Side-chain chemistry of a minibinder against an HPr family phosphocarrier protein

The target is an HPr family phosphocarrier protein from Opitutaceae, and the sequence used here may be one domain of it. Proteins of this family pass phosphoryl groups between partners in bacterial phosphotransferase systems.

Target sequence: MKTKIVRVPWPQGLHLLPAATIVRAAQRFRSSIHVRVGSRMSEATSILGLVVLCATLNTEVRIEIQGEDEREALHAVAACFESDPSTRP

The binder is a helical miniprotein of 88 residues, with this starting sequence: SSRIARVLKKIIREIKALAKEGDVNIDPELARKLIGIAEFVLRFMRDNPEPSEEEKERVEKIVEKSLKEIDKLLEKFADKFLEKQENQ

Folding the sequences together gives this model.
């Protein structure tokens, strides 16, 4: 099992577009991927689940991954928090 | 529960904005299900300000099933939008 703490970089928080990019990344892997904000948790493969976490700008988010491809999955999912989908080149 | 209804309304506004921005049609089934579940939750809360644990569990099961269906439709919508961005 691997975990990593990232911060929400989007001014609008973890809204529909960034949630969709996270889901798209997470779907490539077989590992079980969860995203946690305080006491709330969602599968990384659920757009609505991620949005309902209501993570705002700079909120700490814990990525929790378990599976055979967990290292690659963590890298891919964490990378989603390094860019703003609305301003991508 | 009231948080879920508020989030669903926010998602509806975001979908409308993205559909207009990306020139992507909104699936009528997605719109119907989002509005329907938001109205269901709001009506339940209006009619049951202090629901029993049994009533809460029953509503939660109905909502959960609807949210799973909505999630699949949201994924299709988002894929269309993201595919357009990748081709630009």
């Amino acid at each position: 099992m691997k975990t990593k703490i990232v911060r929400v970089p989007w001014p609008q928080g973890l809204h529909l577009l960034p949630a969709a990019t996270i889901v798209r990344a997470a779907q490539r892997f077989r590992s079980s991927i969860h995203v946690r904000v305080g006491s709330r948790m969602s599968e990384a493969t659920s757009i609505l689940g991620l949005v309902v976490l209501c993570a705002t700008l700079n909120t700490e988010v814990r990525i929790e991954i378990q599976g055979e491809d967990e290292r690659e999955a963590l890298h891919a999912v964490a990378a989603c928090f390094e860019s703003d989908p609305s301003t991508r080149p | 529960s009231s948080r879920i209804a508020r989030v669903l309304k926010k998602i509806i506004r975001e979908i409308k904005a993205l559909a207009k921005e990306g020139d992507v049609n909104i699936d009528p089934e997605l719109a119907r299900k989002l509005i329907g579940i938001a109205e269901f939750v709001l009506r339940f809360m209006r009619d049951n300000p202090e629901p029993s644990e049994e009533e809460k569990e029953r509503v939660e099961k109905i909502v959960e099933k609807s949210l799973k269906e909505i999630d699949k439709l949201l994924e299709k919508f988002a894929d269309k939008f993201l595919e357009k961005q990748e081709n630009q």

The site draws mainly on two stretches of the target. One runs from His15, in a loop, through the helical residues Leu16, Leu17, Ala20, Thr21, Arg24 and Gln27. The other runs from Ser46, also in a loop, into a helix bearing Ile47, Leu48, Val51 and Val52. The binder meets this surface with its first and third helices.

Each variant is made from, and compared with, the best design so far, called the reference. Mutations always refer to the binder. All structures and effects described here are computed predictions, with no experimental test behind them.

The first variant carries D71N, in helix 3, and is predicted to be harmless. The binder's Asp71 hydrogen-bonds to the target's Ser46 and to the backbone of Ile47 and Leu48. Asparagine has nearly the same shape and keeps those bonds, which suggests that a full negative charge is dispensable here. Elsewhere, binder Glu75 gains contact with target Ile47, and binder Leu82 loses contact with target Thr21. The starting design remains the reference.

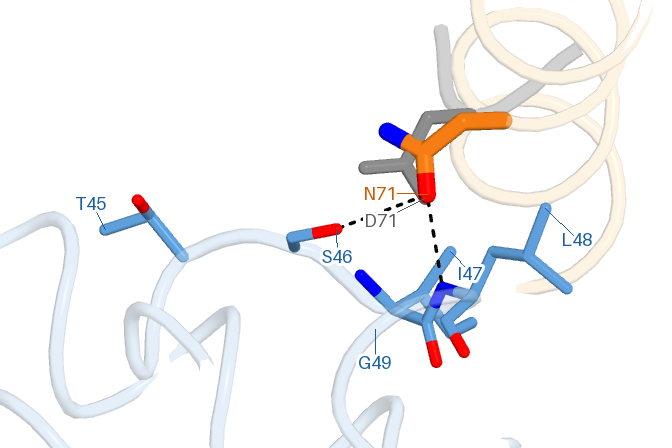
D71N beside target residues Thr45 to Gly49, with the old side chain in gray, the new one in orange and the target's residues in blue. In every panel, a dashed line is a polar contact in that particular model; the text counts only contacts that most of the models share.

In helix 1, R3Y is expected to leave affinity about the same. The binder's Arg3 hydrogen-bonds to the backbone of target Val52, but lies near another positive charge, target Arg40. Tyrosine removes that pairing of like charges, keeps the bond, and rests against the target's Val52 and Cys54. These attractive-looking changes bring no net gain, and the mutation is not kept.

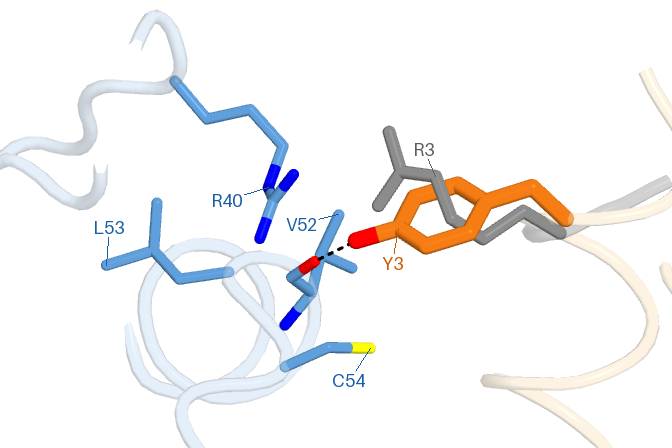
R3Y with the target's Arg40, Val52, Leu53 and Cys54.

Reversing the charge at the same position, R3D, is predicted to be harmless too. Aspartate could in principle attract the target's Arg40, but it makes no lasting contact with the target, while binder Glu75 picks up a contact with target Ile47. The bond to the target's Val52 backbone thus appears expendable. The reference is unchanged.

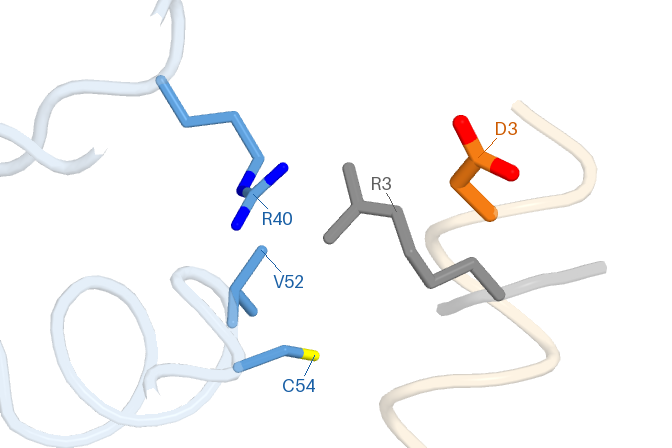
R3D with the target's Arg40, Val52 and Cys54.

The next variant pairs L67V with L74V in helix 3 and is expected to reduce affinity greatly. In the reference, both leucines lie against the target's Leu48, and Leu74 also reaches target Ile47. With the two valines, the binder cannot be placed reliably on the target. Valine is shorter and less favorable in a helix, so lost reach or a less stable helix could be responsible. The effect cannot be assigned to either mutation alone, and both are dropped.

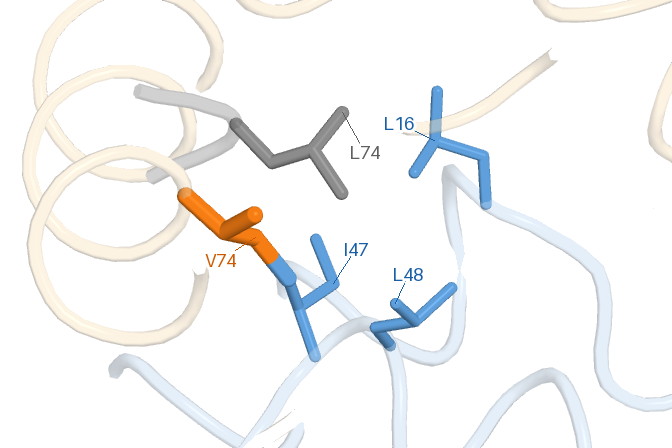
L74V with the target's Leu16, Ile47 and Leu48.

A larger side chain at one of these positions, L74Y, is predicted to be very harmful. Leucine fits against the target's Ile47 and Leu48, whereas the tyrosine variant has no well-defined binding mode. A plausible reading is that this nonpolar spot has little room for a rigid ring tipped with a hydroxyl group. Leucine stays.

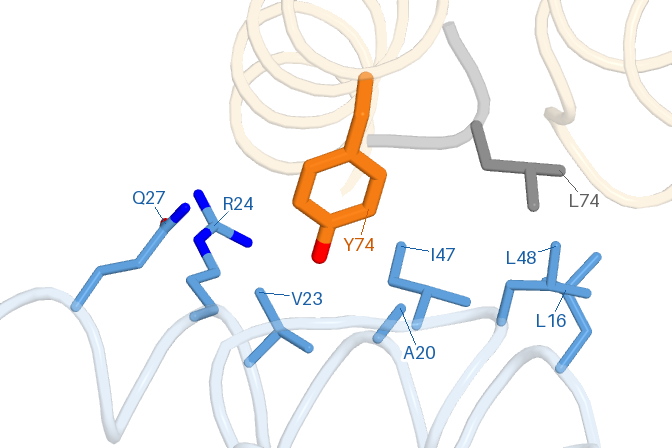
L74Y laid onto the reference pose, with target residues including Ala20, Gln27, Ile47 and Leu48.

Near the end of helix 3, E86Q is predicted to be harmless. The binder's Glu86 forms a salt bridge with target Arg24, and neutral glutamine keeps no steady hold on the target. Salt bridges open to water often contribute little, because water solvates the separated charges well, and that may be the case here. The reference stands.

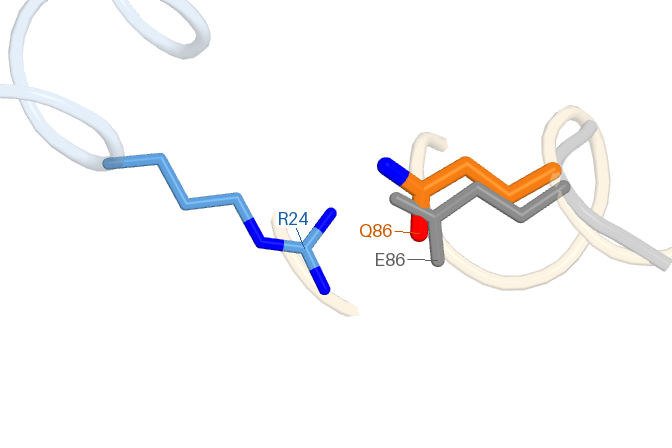
E86Q with the target's Arg24.

For E83D, in the same helix, expected affinity is again little changed. The binder's Glu83 only grazes target Arg24, while aspartate forms a salt bridge with it. Adding a bridge to this arginine therefore seems to matter as little as removing one. The mutation is not carried forward.

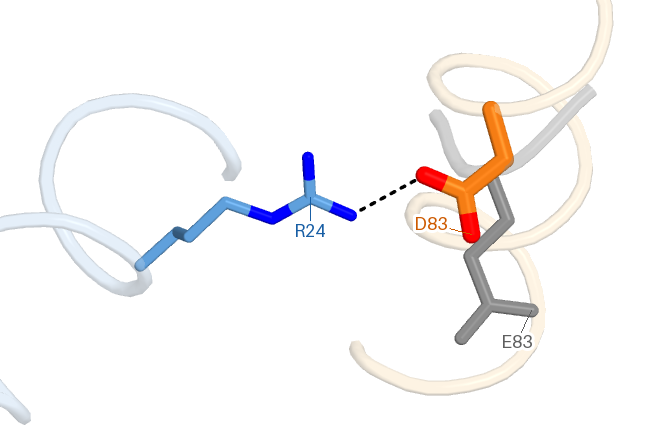
E83D with the target's Arg24.

Back at position 71, D71K is expected to reduce affinity sharply. Aspartate's bonds to target Ser46 and the backbone of Ile47 and Leu48 give way to a complex with no dependable arrangement. Backbone NH groups at the start of a helix need hydrogen-bond acceptors, which both aspartate and asparagine supply. Lysine is a long, positively charged donor and probably cannot fill that role. It is discarded.

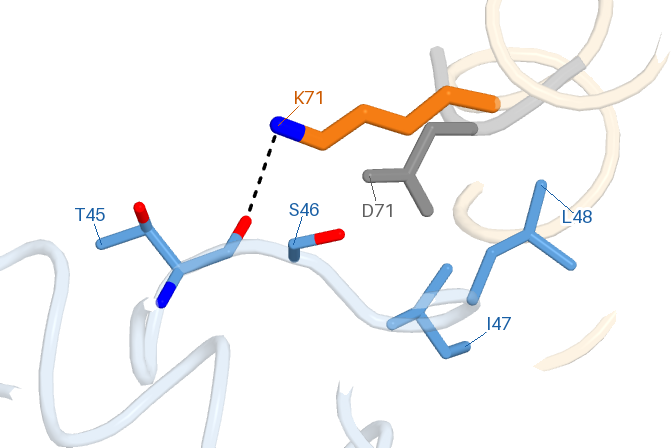
D71K with the target's Thr45, Ser46, Ile47 and Leu48.

Combining E14R in helix 1 with E83H in helix 3 is predicted to be strongly harmful. The binder's Glu14 lies against target His15 and Leu16 and hydrogen-bonds to the Leu16 backbone, while binder Glu83 hardly reaches the target. No convincing complex emerges for the variant. Suspicion falls on position 14, where a donor replaces an acceptor, but this variant does not separate the two mutations. Neither is kept.

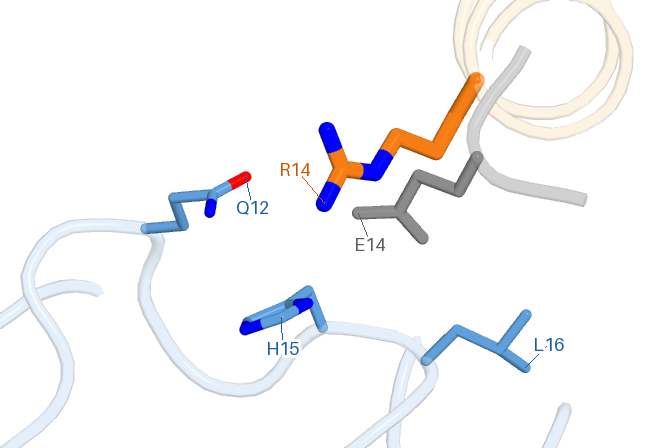
E14R laid onto the reference pose, with the target's Gln12, His15 and Leu16.

Removing the side chain at position 3, R3G, is predicted to be helpful. Glycine makes no persistent target contact, so both the bond to target Val52 and the like charge near target Arg40 are gone. Relief of repulsion is not a sufficient explanation, since tyrosine and aspartate also remove the positive charge without a gain. The contacts leave this result unexplained. The R3G variant becomes the reference.

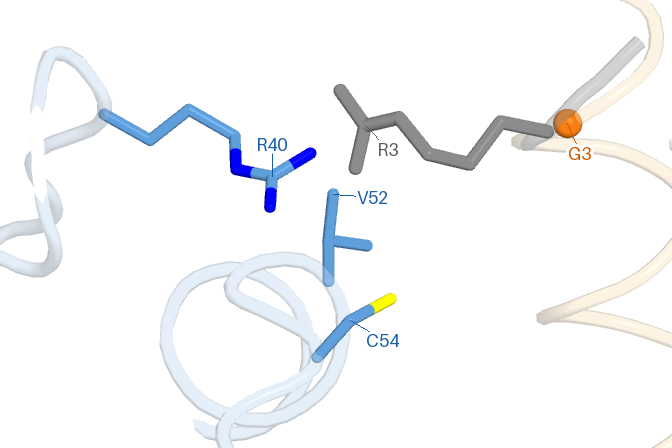
R3G with the target's Arg40, Val52 and Cys54.

On this background, D71F is expected to reduce affinity by a wide margin. Phenylalanine cannot reproduce aspartate's hydrogen bonds to target Ser46 and the neighboring backbone, and the binder's position becomes uncertain. Together with the asparagine and lysine variants, this points to a need for a compact acceptor, even though the target's Ile47 and Leu48 have hydrophobic side chains. Aspartate is retained.

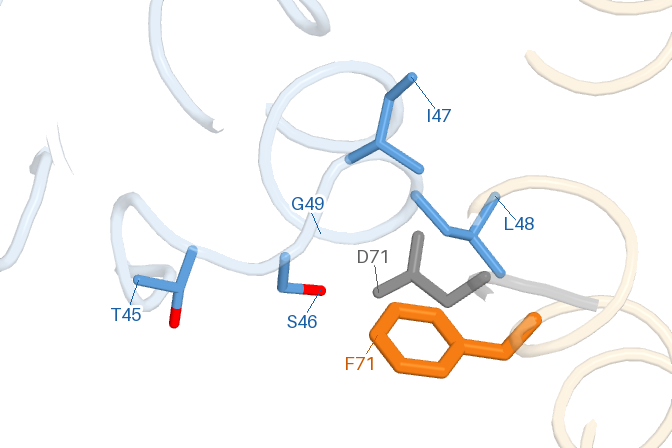
D71F with target residues Thr45 to Gly49.

Another helix 3 mutation, D79N, is predicted to be harmless. Aspartate and asparagine alike only brush the target's Arg24, so the charge here probably contributes little. The binder's Glu14 loses a hydrogen bond that it makes to the backbone of target Leu17 in the current reference, with no evident cost. The reference stays as it is.

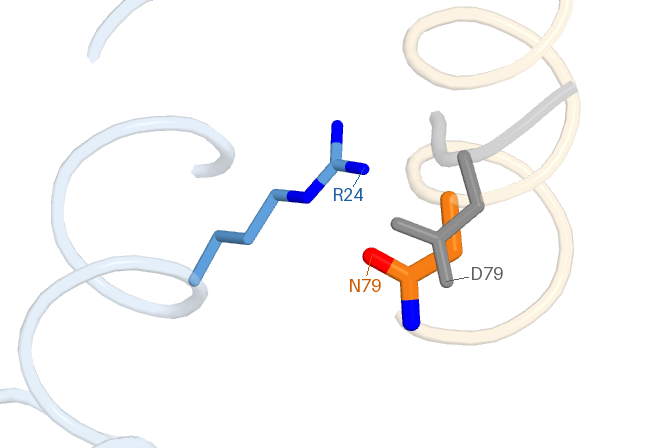
D79N with the target's Arg24.

Exchanging leucine for its isomer, L74I, is predicted to be very harmful. Isoleucine still touches the target's Ile47 and Leu48, but contacts shift over in helix 1. The binder's Ile11 moves from target Val51 to Leu48, and binder Glu14 loses its hydrogen bonds to target His15 and the Leu17 backbone. Branching closer to the backbone may alter how the whole binder seats. The tyrosine and double valine variants also fit a need for leucine's particular shape, and the mutation is dropped.

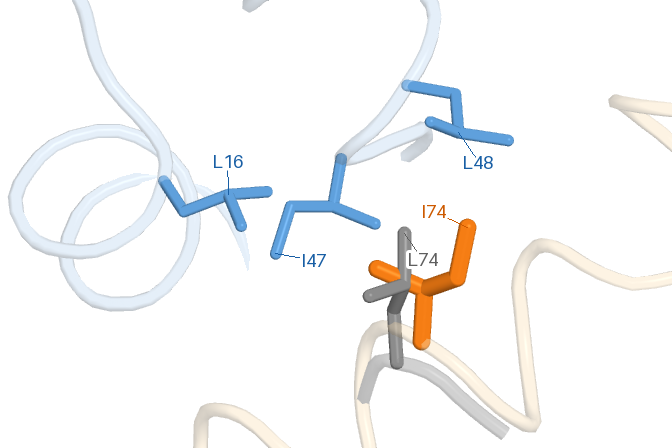
L74I with the target's Leu16, Ile47 and Leu48.

With E86A, affinity is expected to stay about level. Alanine gives up the salt bridge to target Arg24 and forms no stable contact in its place. This agrees with the glutamine variant and suggests that neither charge nor length matters much at position 86. The reference keeps its glutamate.

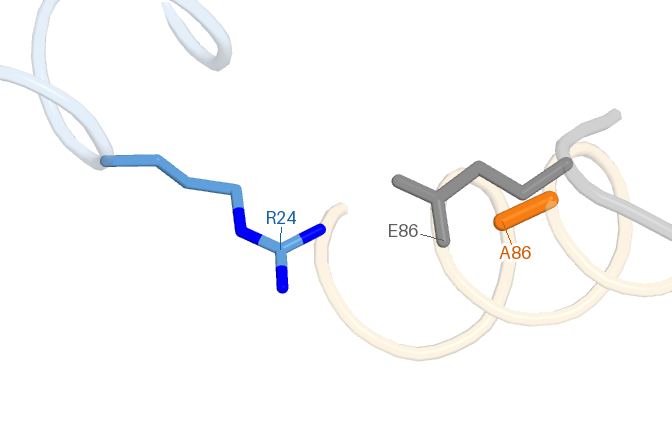
E86A with the target's Arg24.

In helix 1, E14N is expected to reduce affinity severely. In the current reference, the binder's Glu14 rests against target His15 and Leu16, and hydrogen-bonds to His15 and the backbone of Leu16 and Leu17. The variant has no reliable docked position. Asparagine can accept hydrogen bonds, but it is shorter and uncharged, so it may lack the reach, the charge or both. It is not adopted.

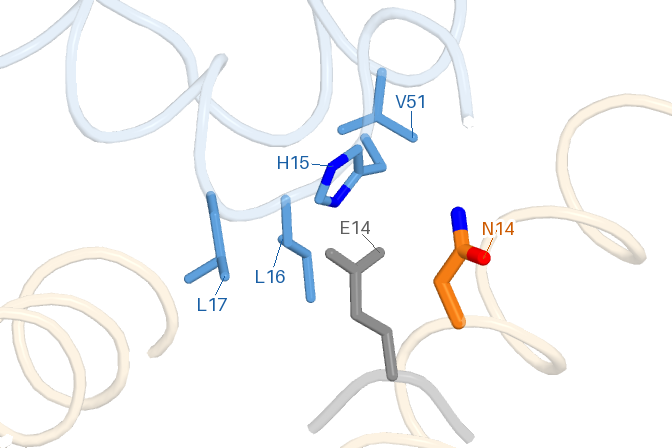
E14N with the target's His15, Leu16, Leu17 and Val51.

In helix 3, L82F is expected to enhance affinity greatly. The binder's Leu82 touches target Thr21 and Arg24. Phenylalanine keeps both contacts and extends to the target's Leu17 and Ala20. A small residue such as alanine leaves room on a helix face, and the broad ring probably fills that room and buries more nonpolar surface. This variant, carrying R3G and L82F, is the new reference.

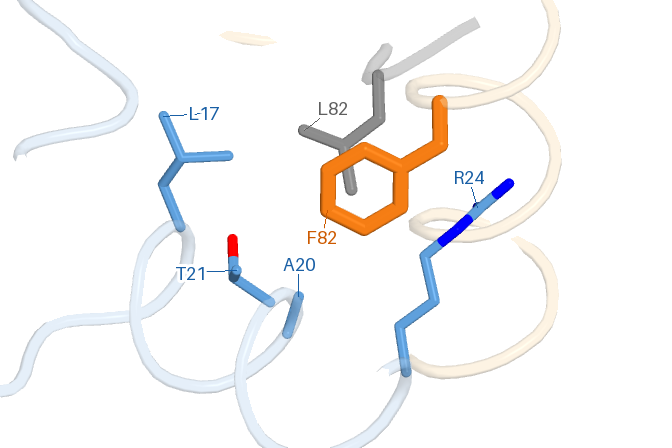
L82F with the target's Leu17, Ala20, Thr21 and Arg24.

Making I15A in helix 1 together with A78M in helix 3 is predicted to be helpful. Binder position 15 has only marginal contact with target Leu16, before and after. The binder's Ala78 scarcely reaches target Ala20 and Ile47, whereas methionine nestles against Leu16, Leu17, Ala20 and Ile47, spanning both stretches of the site. That flexible, nonpolar bridge is a plausible source of the gain, although neither mutation is tested alone. Both enter the reference.

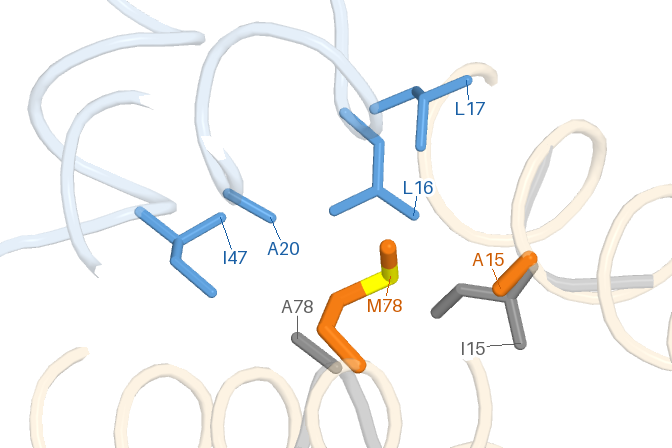
A78M and I15A with the target's Leu16, Leu17, Ala20 and Ile47.

Tried on this updated reference, E14N is again predicted to be highly harmful. Glutamate still bonds to target His15 and the backbone of Leu16 and Leu17, and with asparagine the binder once more lacks a clear placement. The added packing from helix 3 apparently cannot replace this polar anchor, so glutamate stays.

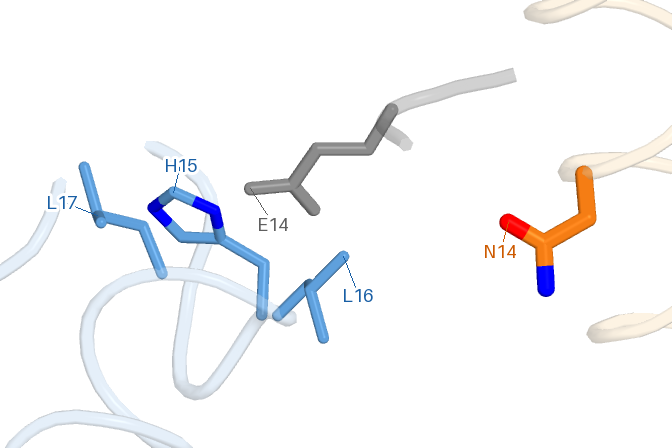
E14N laid onto the reference pose, with the target's His15, Leu16 and Leu17.

The best design overall carries R3G, I15A, A78M and L82F. It is predicted to be far better than the starting design, and its interface is modelled with confidence.

Final sequence: SSGIARVLKKIIREAKALAKEGDVNIDPELARKLIGIAEFVLRFMRDNPEPSEEEKERVEKIVEKSLKEIDKLLEKFMDKFFEKQENQ

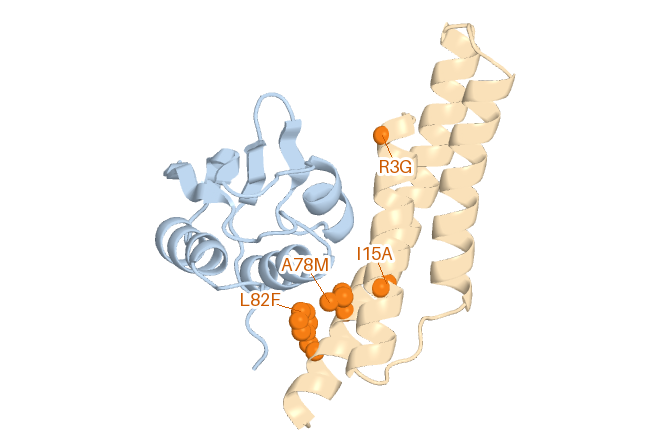
The whole final complex, with the target in pale blue, the binder in pale orange and the side chains that differ from the start as orange spheres.

Against this target, the predictions favor two polar anchors that engage its backbone. Binder position 14 suits glutamate, which reaches the target's His15, Leu16 and Leu17. Binder position 71 suits a compact acceptor, aspartate or asparagine, beside the target's Ser46, Ile47 and Leu48. Around these anchors they favor closely fitted nonpolar side chains: leucine at 74 against target Ile47, phenylalanine at 82 over target Ala20 and its neighbors, and methionine at 78, tested only alongside alanine at 15. The binder's Ile4, Ile11, Leu67 and Ile70 complete the cover over the target's Leu48, Val51 and Val52.

The predictions argue against lysine or phenylalanine at binder position 71, asparagine at 14, and isoleucine or tyrosine at 74, as well as the pairs L67V with L74V and E14R with E83H. Glycine is preferred at position 3, for reasons the contacts do not reveal. Salt bridges to the target's Arg24 come and go with little predicted effect, so the modelled priority is to preserve the backbone anchors and fill the hydrophobic surface between them.